Side-chain preferences of a minibinder against a TetR/AcrR family regulator

A phenylalanine in a loop between two helices marked the binding site on the target, a TetR/AcrR family transcriptional regulator from Providencia. A 93-residue minibinder was modelled against this site and mutated in successive rounds, each built on and compared with the best design so far, called the current lead. All structures and binding outcomes described here were predicted, and none was measured.

Target sequence: MKKLTKACWIKAGFDVLDTEGHTRFSSEHIARKLNVTRGSFYHHFKNREEYVRTLLECWELEYTQQMLALANSAHTLDDILKKYLDVASQKHPSREVAIRAWALNDPIVSEYQQRVDETRLAFVTQKLNRLFIPRHYTDMLSKLIHLCFIGGQMSGDRHNNQEFNQLILDALRLKARLFNF

Starting binder: FYEILLAAMKGKSKAEKKALAFIGKVLAVASWDFFFGGDASDDDSDEAMAKYLIKAGKKGYKKFLKKYKDDPDAQKISEDEFLAMLRALIDAH

Predicted structure:
């Protein structure tokens, strides 16, 4: 009998989200993938809600905070945004899509998605507030960048987000040239 | 930034207000160019940004004088005075 850790269950849950989406997310399905009984689940988690919260706390803490910490280590805003977009596109784009889709009808998942969105938007706003322009324009620009990022993840070729990320950066540079900004 | 710019204009002469308004535009354009320009530096420190903005201010002073070539009071504003106003806005922001 193979001994499983809480981390094994968290990884397997994310693998299901990445490859099969949230509709296949269940302790029974994941137990089959891990080749263990459902009883093994209750050794680590009281119930499904605890499992979902534990998994989403890992996602919020590791994925979002790691992305922001890495982007915050860059020196130019262009490089910060480029690293932020590259990290998000390279790690687990299918996971981001799956969690956002899950949040549409699950209030627990919606709570975490809203908090992550607020954190990511605040990061972009903080970086743009260094610009010497009126705050209402930095707020508008922050929202546009954030929405374009979400749109790029949800539309088109989700497995090739690097072309979309470069498009966002090119559009920002083109706008500056066209409006003599 | 706009609130900082308006506060800096209180009690200033008409020519100084024209300079501050022009400086606000210079800082907006230069800060955007600093962050989104094609030759953006890896050094994003406040010191590097301030140095970049001051360099843009020196070029902007020449353009300010050309724009207000028919305004004798604007022509009396020295480069040092112009850059001091620019630095004050950078420090307040």
């Amino acid at each position: 009998m193979k001994k499983l850790t809480k981390a094994c269950w968290i990884k397997a849950g994310f693998d299901v989200l990445d490859t099969e989406g949230h509709t296949r997310f269940s302790s029974e399905h994941i137990a089959r993938k891990l080749n263990v009984t459902r009883g093994s689940f209750y050794h680590h988690f009281k119930n499904r809600e605890e499992y979902v919260r534990t998994l989403l706390e890992c996602w919020e803490l590791e994925y979002t905070q790691q992305m922001l910490a890495l982007a915050n280590s860059a020196h130019t805003l262009d490089d910060i945004l480029k690293k932020y977009l590259d990290v998000a596109s390279q790690k687990h784009p299918s996971r981001e899509v799956a969690i956002r889709a899950w949040a549409l009808n699950d209030p627990i998942v919606s709570e975490y998605q809203q908090r992550v969105d607020e954190t990511r938007l605040a990061f972009v706003t903080q970086k743009l507030n260094r610009l010497f322009i009126p705050r209402h324009y930095t707020d508008m620009l922050s929202k546009l960048i954030h929405l374009c990022f979400i749109g790029g993840q949800m539309s088109g070729d989700r497995h090739n987000n690097q072309e979309f990320n470069q498009l966002i950066l090119d559009a920002l540079r083109l706008k500056a040239r066209l409006f003599n900004f | 930034f706009y609130e900082i710019l308006l506060a800096a204009m209180k009690g200033k002469s008409k020519a100084e207000k024209k300079a501050l308004a022009f400086i606000g535009k210079v800082l907006a354009v230069a800060s955007w160019d600093f962050f989104f320009g094609g030759d953006a530096s890896d050094d994003d420190s406040d010191e590097a940004m301030a140095k970049y903005l001051i360099k843009a201010g020196k070029k902007g002073y020449k353009k300010f004088l050309k724009k207000y070539k028919d305004d004798p009071d604007a022509q009396k504003i020295s480069e040092d005075e112009f850059l001091a106003m620019l630095r004050a806005l950078i420090d307040a922001h």

In the starting model, that residue, Phe132, was surrounded by binder residues Phe1, Leu27, Ser31, Met49, Leu53, Ile90 and His93. Nearby, Trp32, Phe35 and Phe36 of the binder's second helix lay against a leucine-rich surface, while its Asp44 and Asp46 formed salt bridges with target Arg130.

The first round introduced Phe35Trp/Asp44Asn, and the variant was predicted to perform worse against the target than the starting design. Phe35 had packed against target Leu77, Arg130 and Leu131. Asp44, in a loop, had touched target His75 and Thr76 and held Arg130 through a salt bridge and a backbone hydrogen bond. The variant could not be placed reliably on the target. The larger ring, the lost charge or both may have been responsible, and neither mutation was kept.

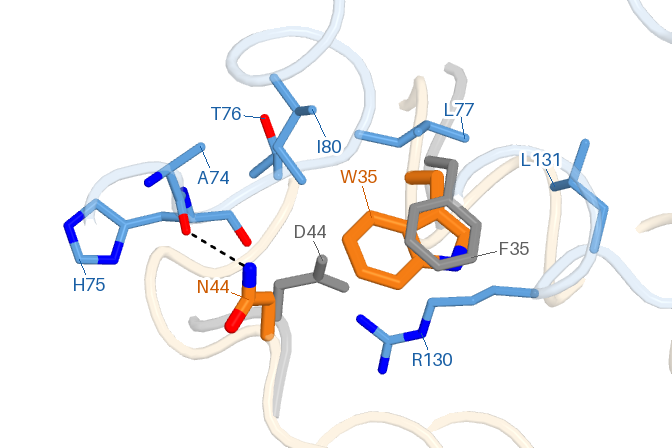
Phe35Trp/Asp44Asn near target Thr76, Leu77, Arg130 and Leu131, with old side chains in gray, new ones in orange and target residues in blue. These views use one predicted model apiece and draw its polar contacts as dashes; the description keeps to bonds found in a majority of the models.

Ala40Glu had no appreciable effect on predicted binding. The loop alanine had made no consistent contact, and the glutamate only grazed target His75, Thr76 and Asp79. The position probably lay too far toward the rim to matter, and alanine was retained.

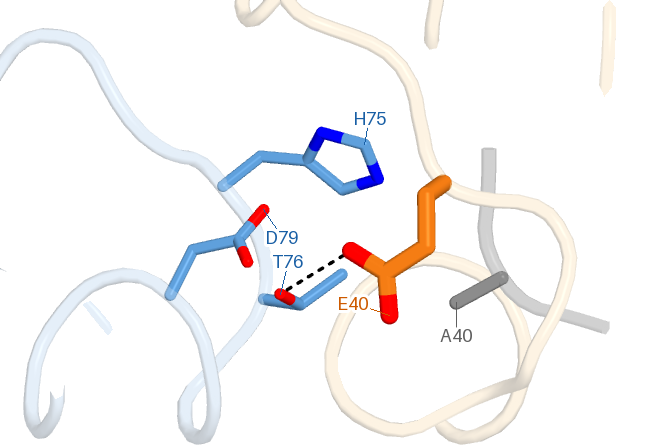
Ala40Glu beside target His75, Thr76 and Asp79.

Met49Leu, in the binder's third helix, was expected to raise affinity for the target. Methionine had packed against target Arg130 and Phe132, whereas leucine only brushed them, so the contacts did not explain the gain. A less flexible side chain may have steadied the binder. This variant became the current lead.

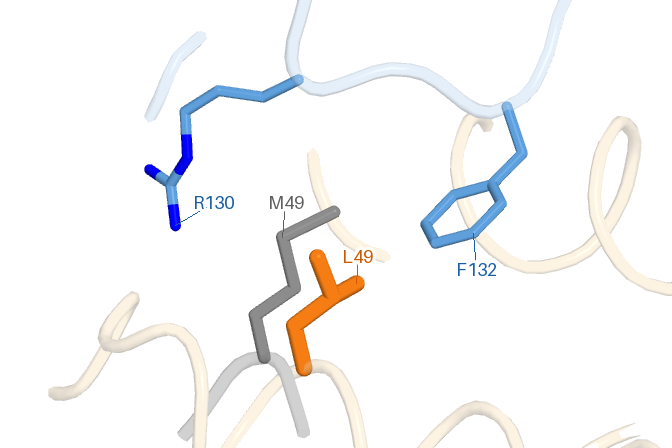
Met49Leu beside target Arg130 and Phe132.

The Ser41Asp/Asp44Phe variant performed worse than the current lead in the predictions. Loop residue 41 lost its light contact with target Thr76. Phe44 packed against target His75 and Thr76 and kept the backbone hydrogen bond to Arg130, but could not form the salt bridge. Both variants lacking Asp44 had thus fallen behind, suggesting that its charge mattered, although each carried a second mutation. The pair was discarded.

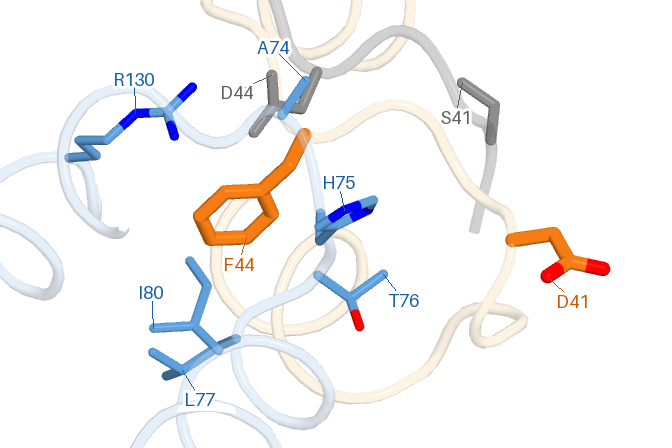
Ser41Asp/Asp44Phe near target His75, Thr76, Leu77 and Arg130.

Tyr2Glu/Asp70Asn improved predicted binding. In the binder's first helix, glutamate packed against target Pro134 as tyrosine had, while loop residue 70 had no lasting target contact in either form. An acidic side chain might have suited the neighbourhood of target Arg135, but it formed no salt bridge, and the gain could not be assigned to either mutation alone. Both were carried forward.

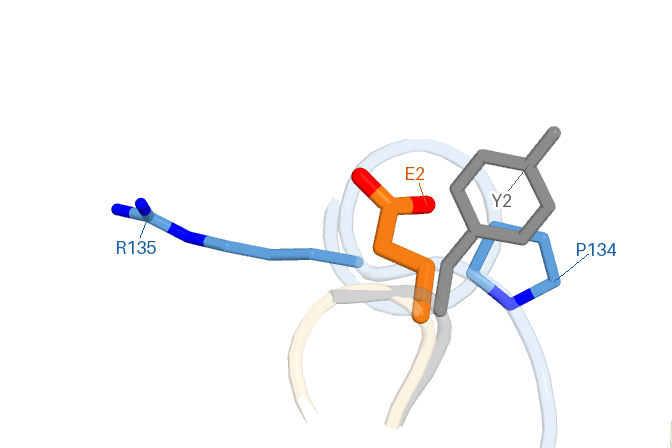
Tyr2Glu beside target Pro134 and Arg135.

Glu2Leu was expected to lower affinity for the target. The contact with target Pro134 disappeared and nothing replaced it. This edge of the site was probably exposed to water, offering leucine little opportunity for burial. Glutamate stayed.

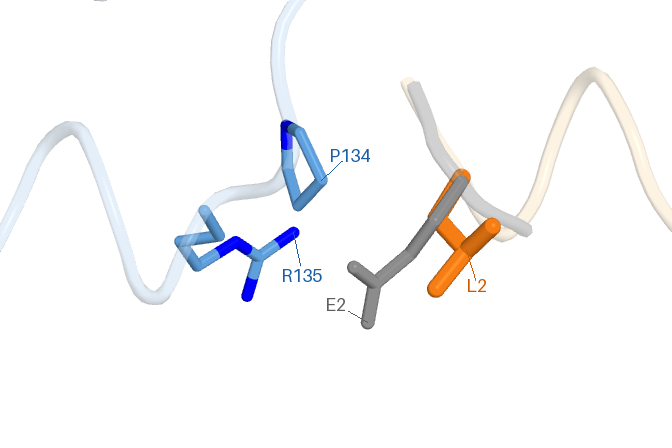
Glu2Leu beside target Pro134 and Arg135.

The Leu27Trp variant was predicted to perform far worse than the current lead. From the second helix, Leu27 had formed part of the enclosure around target Phe132, and with tryptophan no dependable binding arrangement emerged. The bulky indole probably crowded either the target's ring or the binder's own core. The mutation was rejected.

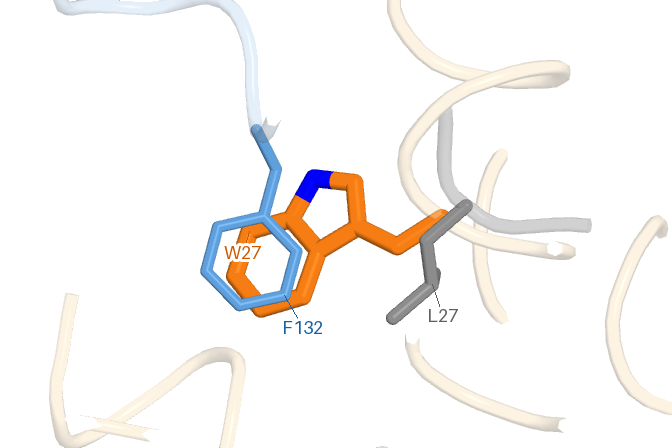
Leu27Trp beside target Phe132.

Val29Ala/Trp32Glu greatly weakened predicted binding. Both positions lay in the second helix, where Val29 had rested on target Ala176. Trp32 had packed against target Leu131, Ile133, Leu141, Leu172, Ala176 and Phe179, with hydrogen bonds to the backbone of Leu172 and Leu174. The variant's position on the target was uncertain, and this round alone could not apportion the loss. Neither mutation was retained.

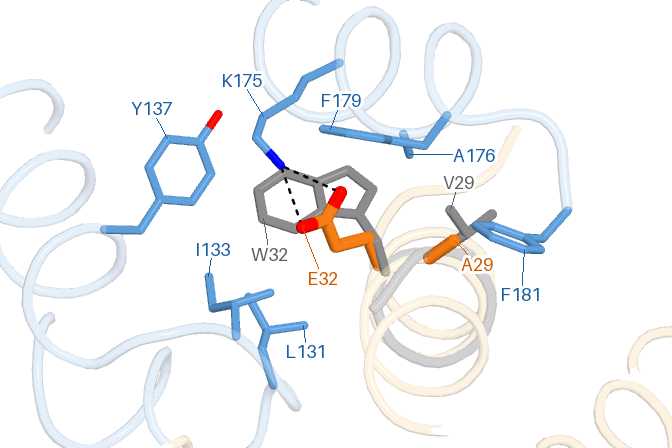
Val29Ala/Trp32Glu near target Leu131, Ile133, Ala176, Phe179 and Phe181.

Val29Ala alone was expected to leave affinity essentially intact. The contact with target Ala176 gave way to glancing contacts with Asn180 and Phe181. The valine therefore seemed dispensable in this design, which pointed to Trp32Glu as the source of the preceding loss. The current lead was unchanged.

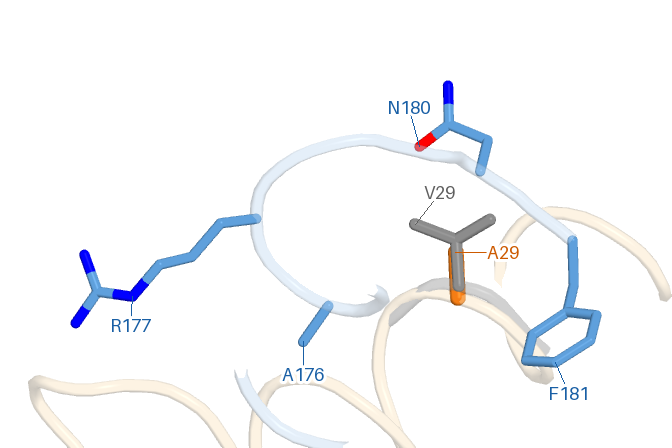
Val29Ala near target Ala176, Asn180 and Phe181.

The Ser41Ala/His93Phe variant performed on par with the current lead in the predictions. Residue 41 again lost its faint contact with target Thr76. At the binder's C-terminus, His93 had packed against target Phe132 and hydrogen-bonded to the backbone of Leu131, whereas phenylalanine packed against Arg130, Leu131 and Phe132 without that bond. Binder Trp32 and Phe36 also lost contact with target Ile133 and Arg173, respectively. The new packing may have offset these losses, but the pair was not adopted.

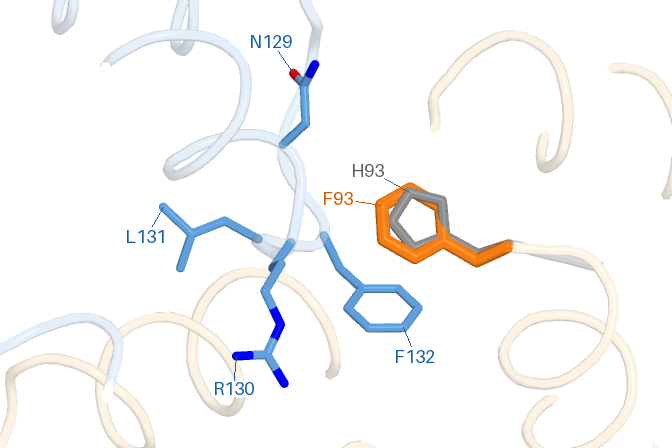
His93Phe beside target Asn129, Arg130, Leu131 and Phe132.

Trp32Glu alone severely weakened predicted binding. With the tryptophan's broad packing and hydrogen bonding removed, the binder again had no reliable placement, so this mutation was sufficient to account for the earlier double mutant. Glutamate presumably left the hydrophobic pocket underfilled and brought a charge that would be costly to bury. Trp32 was kept.

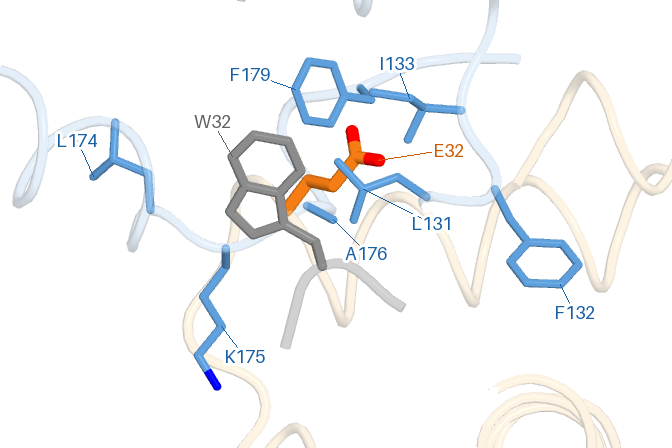
Trp32Glu, with the variant laid onto the earlier design's pose, near target Leu131, Ile133, Ala176 and Phe179.

Asp33Lys, also in the second helix, was expected to raise affinity substantially. Aspartate had only skimmed target Lys175 and Ala176. Lysine packed against target Phe179 and hydrogen-bonded to the backbone of Phe181, at the end of the target chain. Binder Val29 gained contact with Phe181 and binder Phe36 with Leu169, although Trp32 lost its packing against Leu131. Lysine's long hydrocarbon stem and terminal amine probably let it lie along a ring and reach a backbone oxygen, neither of which aspartate had done. The variant became the current lead.

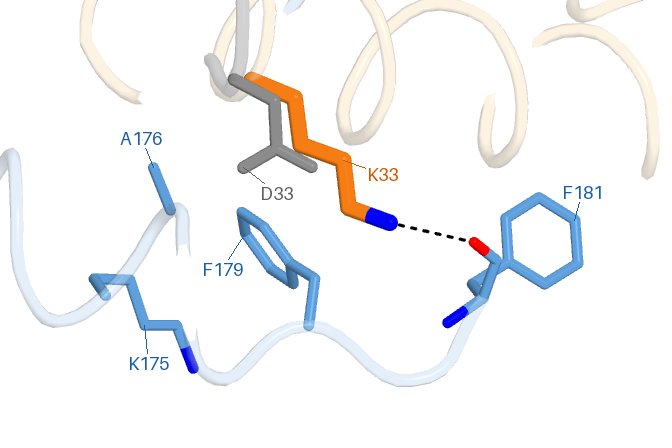
Asp33Lys near target Lys175, Ala176, Phe179 and Phe181.

The Glu2Gln variant was predicted to perform about as well as the current lead. Glutamine preserved the packing against target Pro134. Taken with the tyrosine and leucine variants, this suggested that a long, flexible, polar side chain suited the position and that negative charge was unnecessary. Glutamate remained in place.

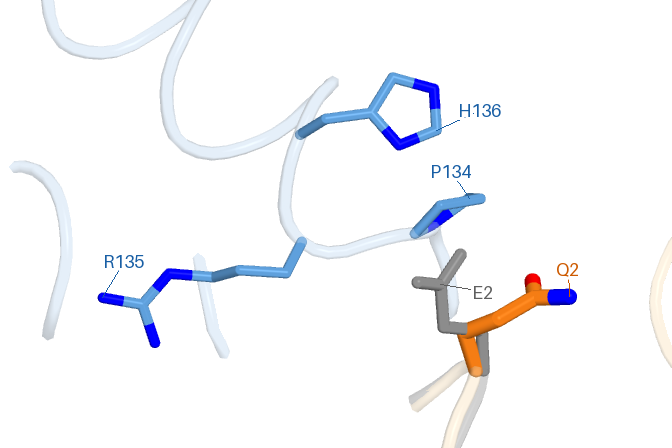
Glu2Gln beside target Pro134, Arg135 and His136.

Ser31Ile sharply weakened predicted binding. Isoleucine still packed against target Leu131 and Phe132 from the second helix, but serine's hydrogen bond to the Phe132 backbone was gone. Binder Leu53 and Ile90 lost contact with Phe132, and His93 lost its hydrogen bond to the backbone of target Asn129. New packing of binder Phe1 against Ile133 and Pro134, and of Ala28 against Phe132, did not compensate. The small hydroxyl-bearing residue had probably held the target loop in register, and it was retained.

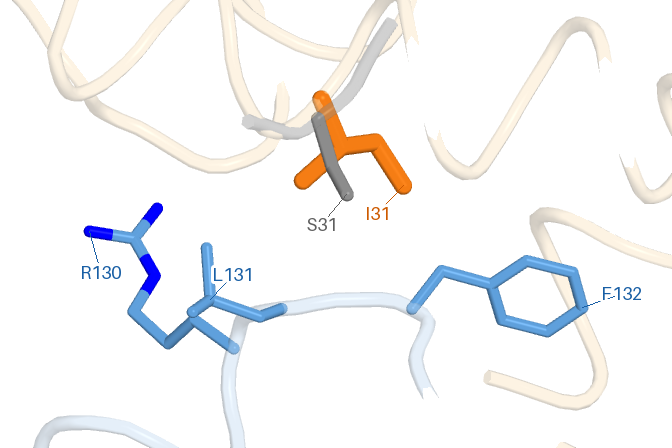
Ser31Ile beside target Arg130, Leu131 and Phe132.

Phe36Met was expected to lower affinity markedly. From the same helix, phenylalanine had spanned target Leu77, Leu81, Leu131, Leu169 and Leu172, of which methionine reached only Leu77 and Leu172. Binder Trp32 regained contact with Leu131, without rescuing the result. Hydrophobicity alone seemed insufficient, probably because a thin, flexible chain could not fill the space occupied by the ring. The mutation was discarded.

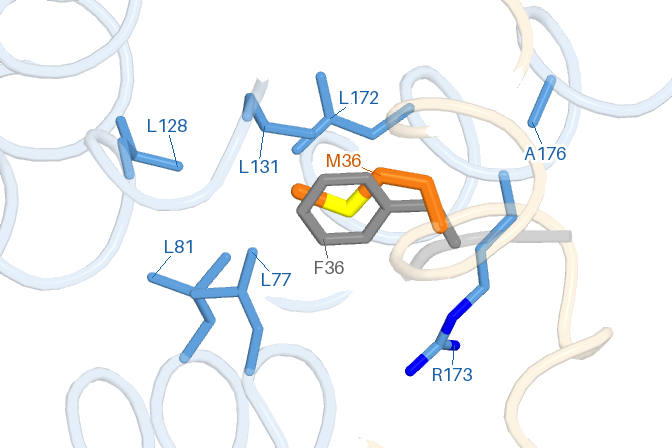
Phe36Met among target Leu77, Leu81, Leu128, Leu131 and Leu172.

The best design overall carried Tyr2Glu/Asp33Lys/Met49Leu/Asp70Asn. It was predicted to bind far better than the starting design, with a confidently modelled interface.

Final binder: FEEILLAAMKGKSKAEKKALAFIGKVLAVASWKFFFGGDASDDDSDEALAKYLIKAGKKGYKKFLKKYKNDPDAQKISEDEFLAMLRALIDAH

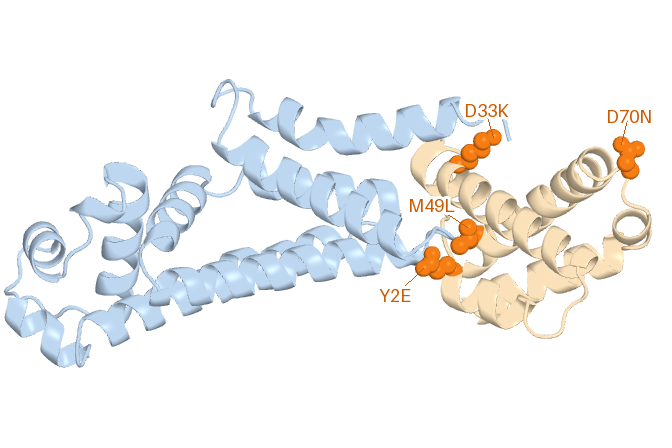
The final complex, with the target in pale blue, the binder in pale orange and side chains that differ from the start as orange spheres.

The predictions favored a binder whose second helix carried the interface. They called for tryptophan at position 32, in the pocket lined by target Ile133, Leu141, Leu172 and Phe179, and phenylalanine at 36, against the leucine cluster. They also favored a small hydrogen-bonding serine at 31 and a moderately sized leucine at 27 beside target Phe132, with lysine at 33 reaching Phe179 and Phe181. Around this core, leucine was preferred to methionine at 49, and glutamate or glutamine to leucine at 2. The evidence for keeping Phe35 and the Asp44 salt bridge to target Arg130 was weaker, coming only from paired mutations, while positions 29, 40, 41 and 93 tolerated some change. The changes most strongly disfavored were added bulk beside Phe132, loss of the hydrogen bond to its backbone, a charge in the tryptophan pocket and a slimmer side chain against the leucines.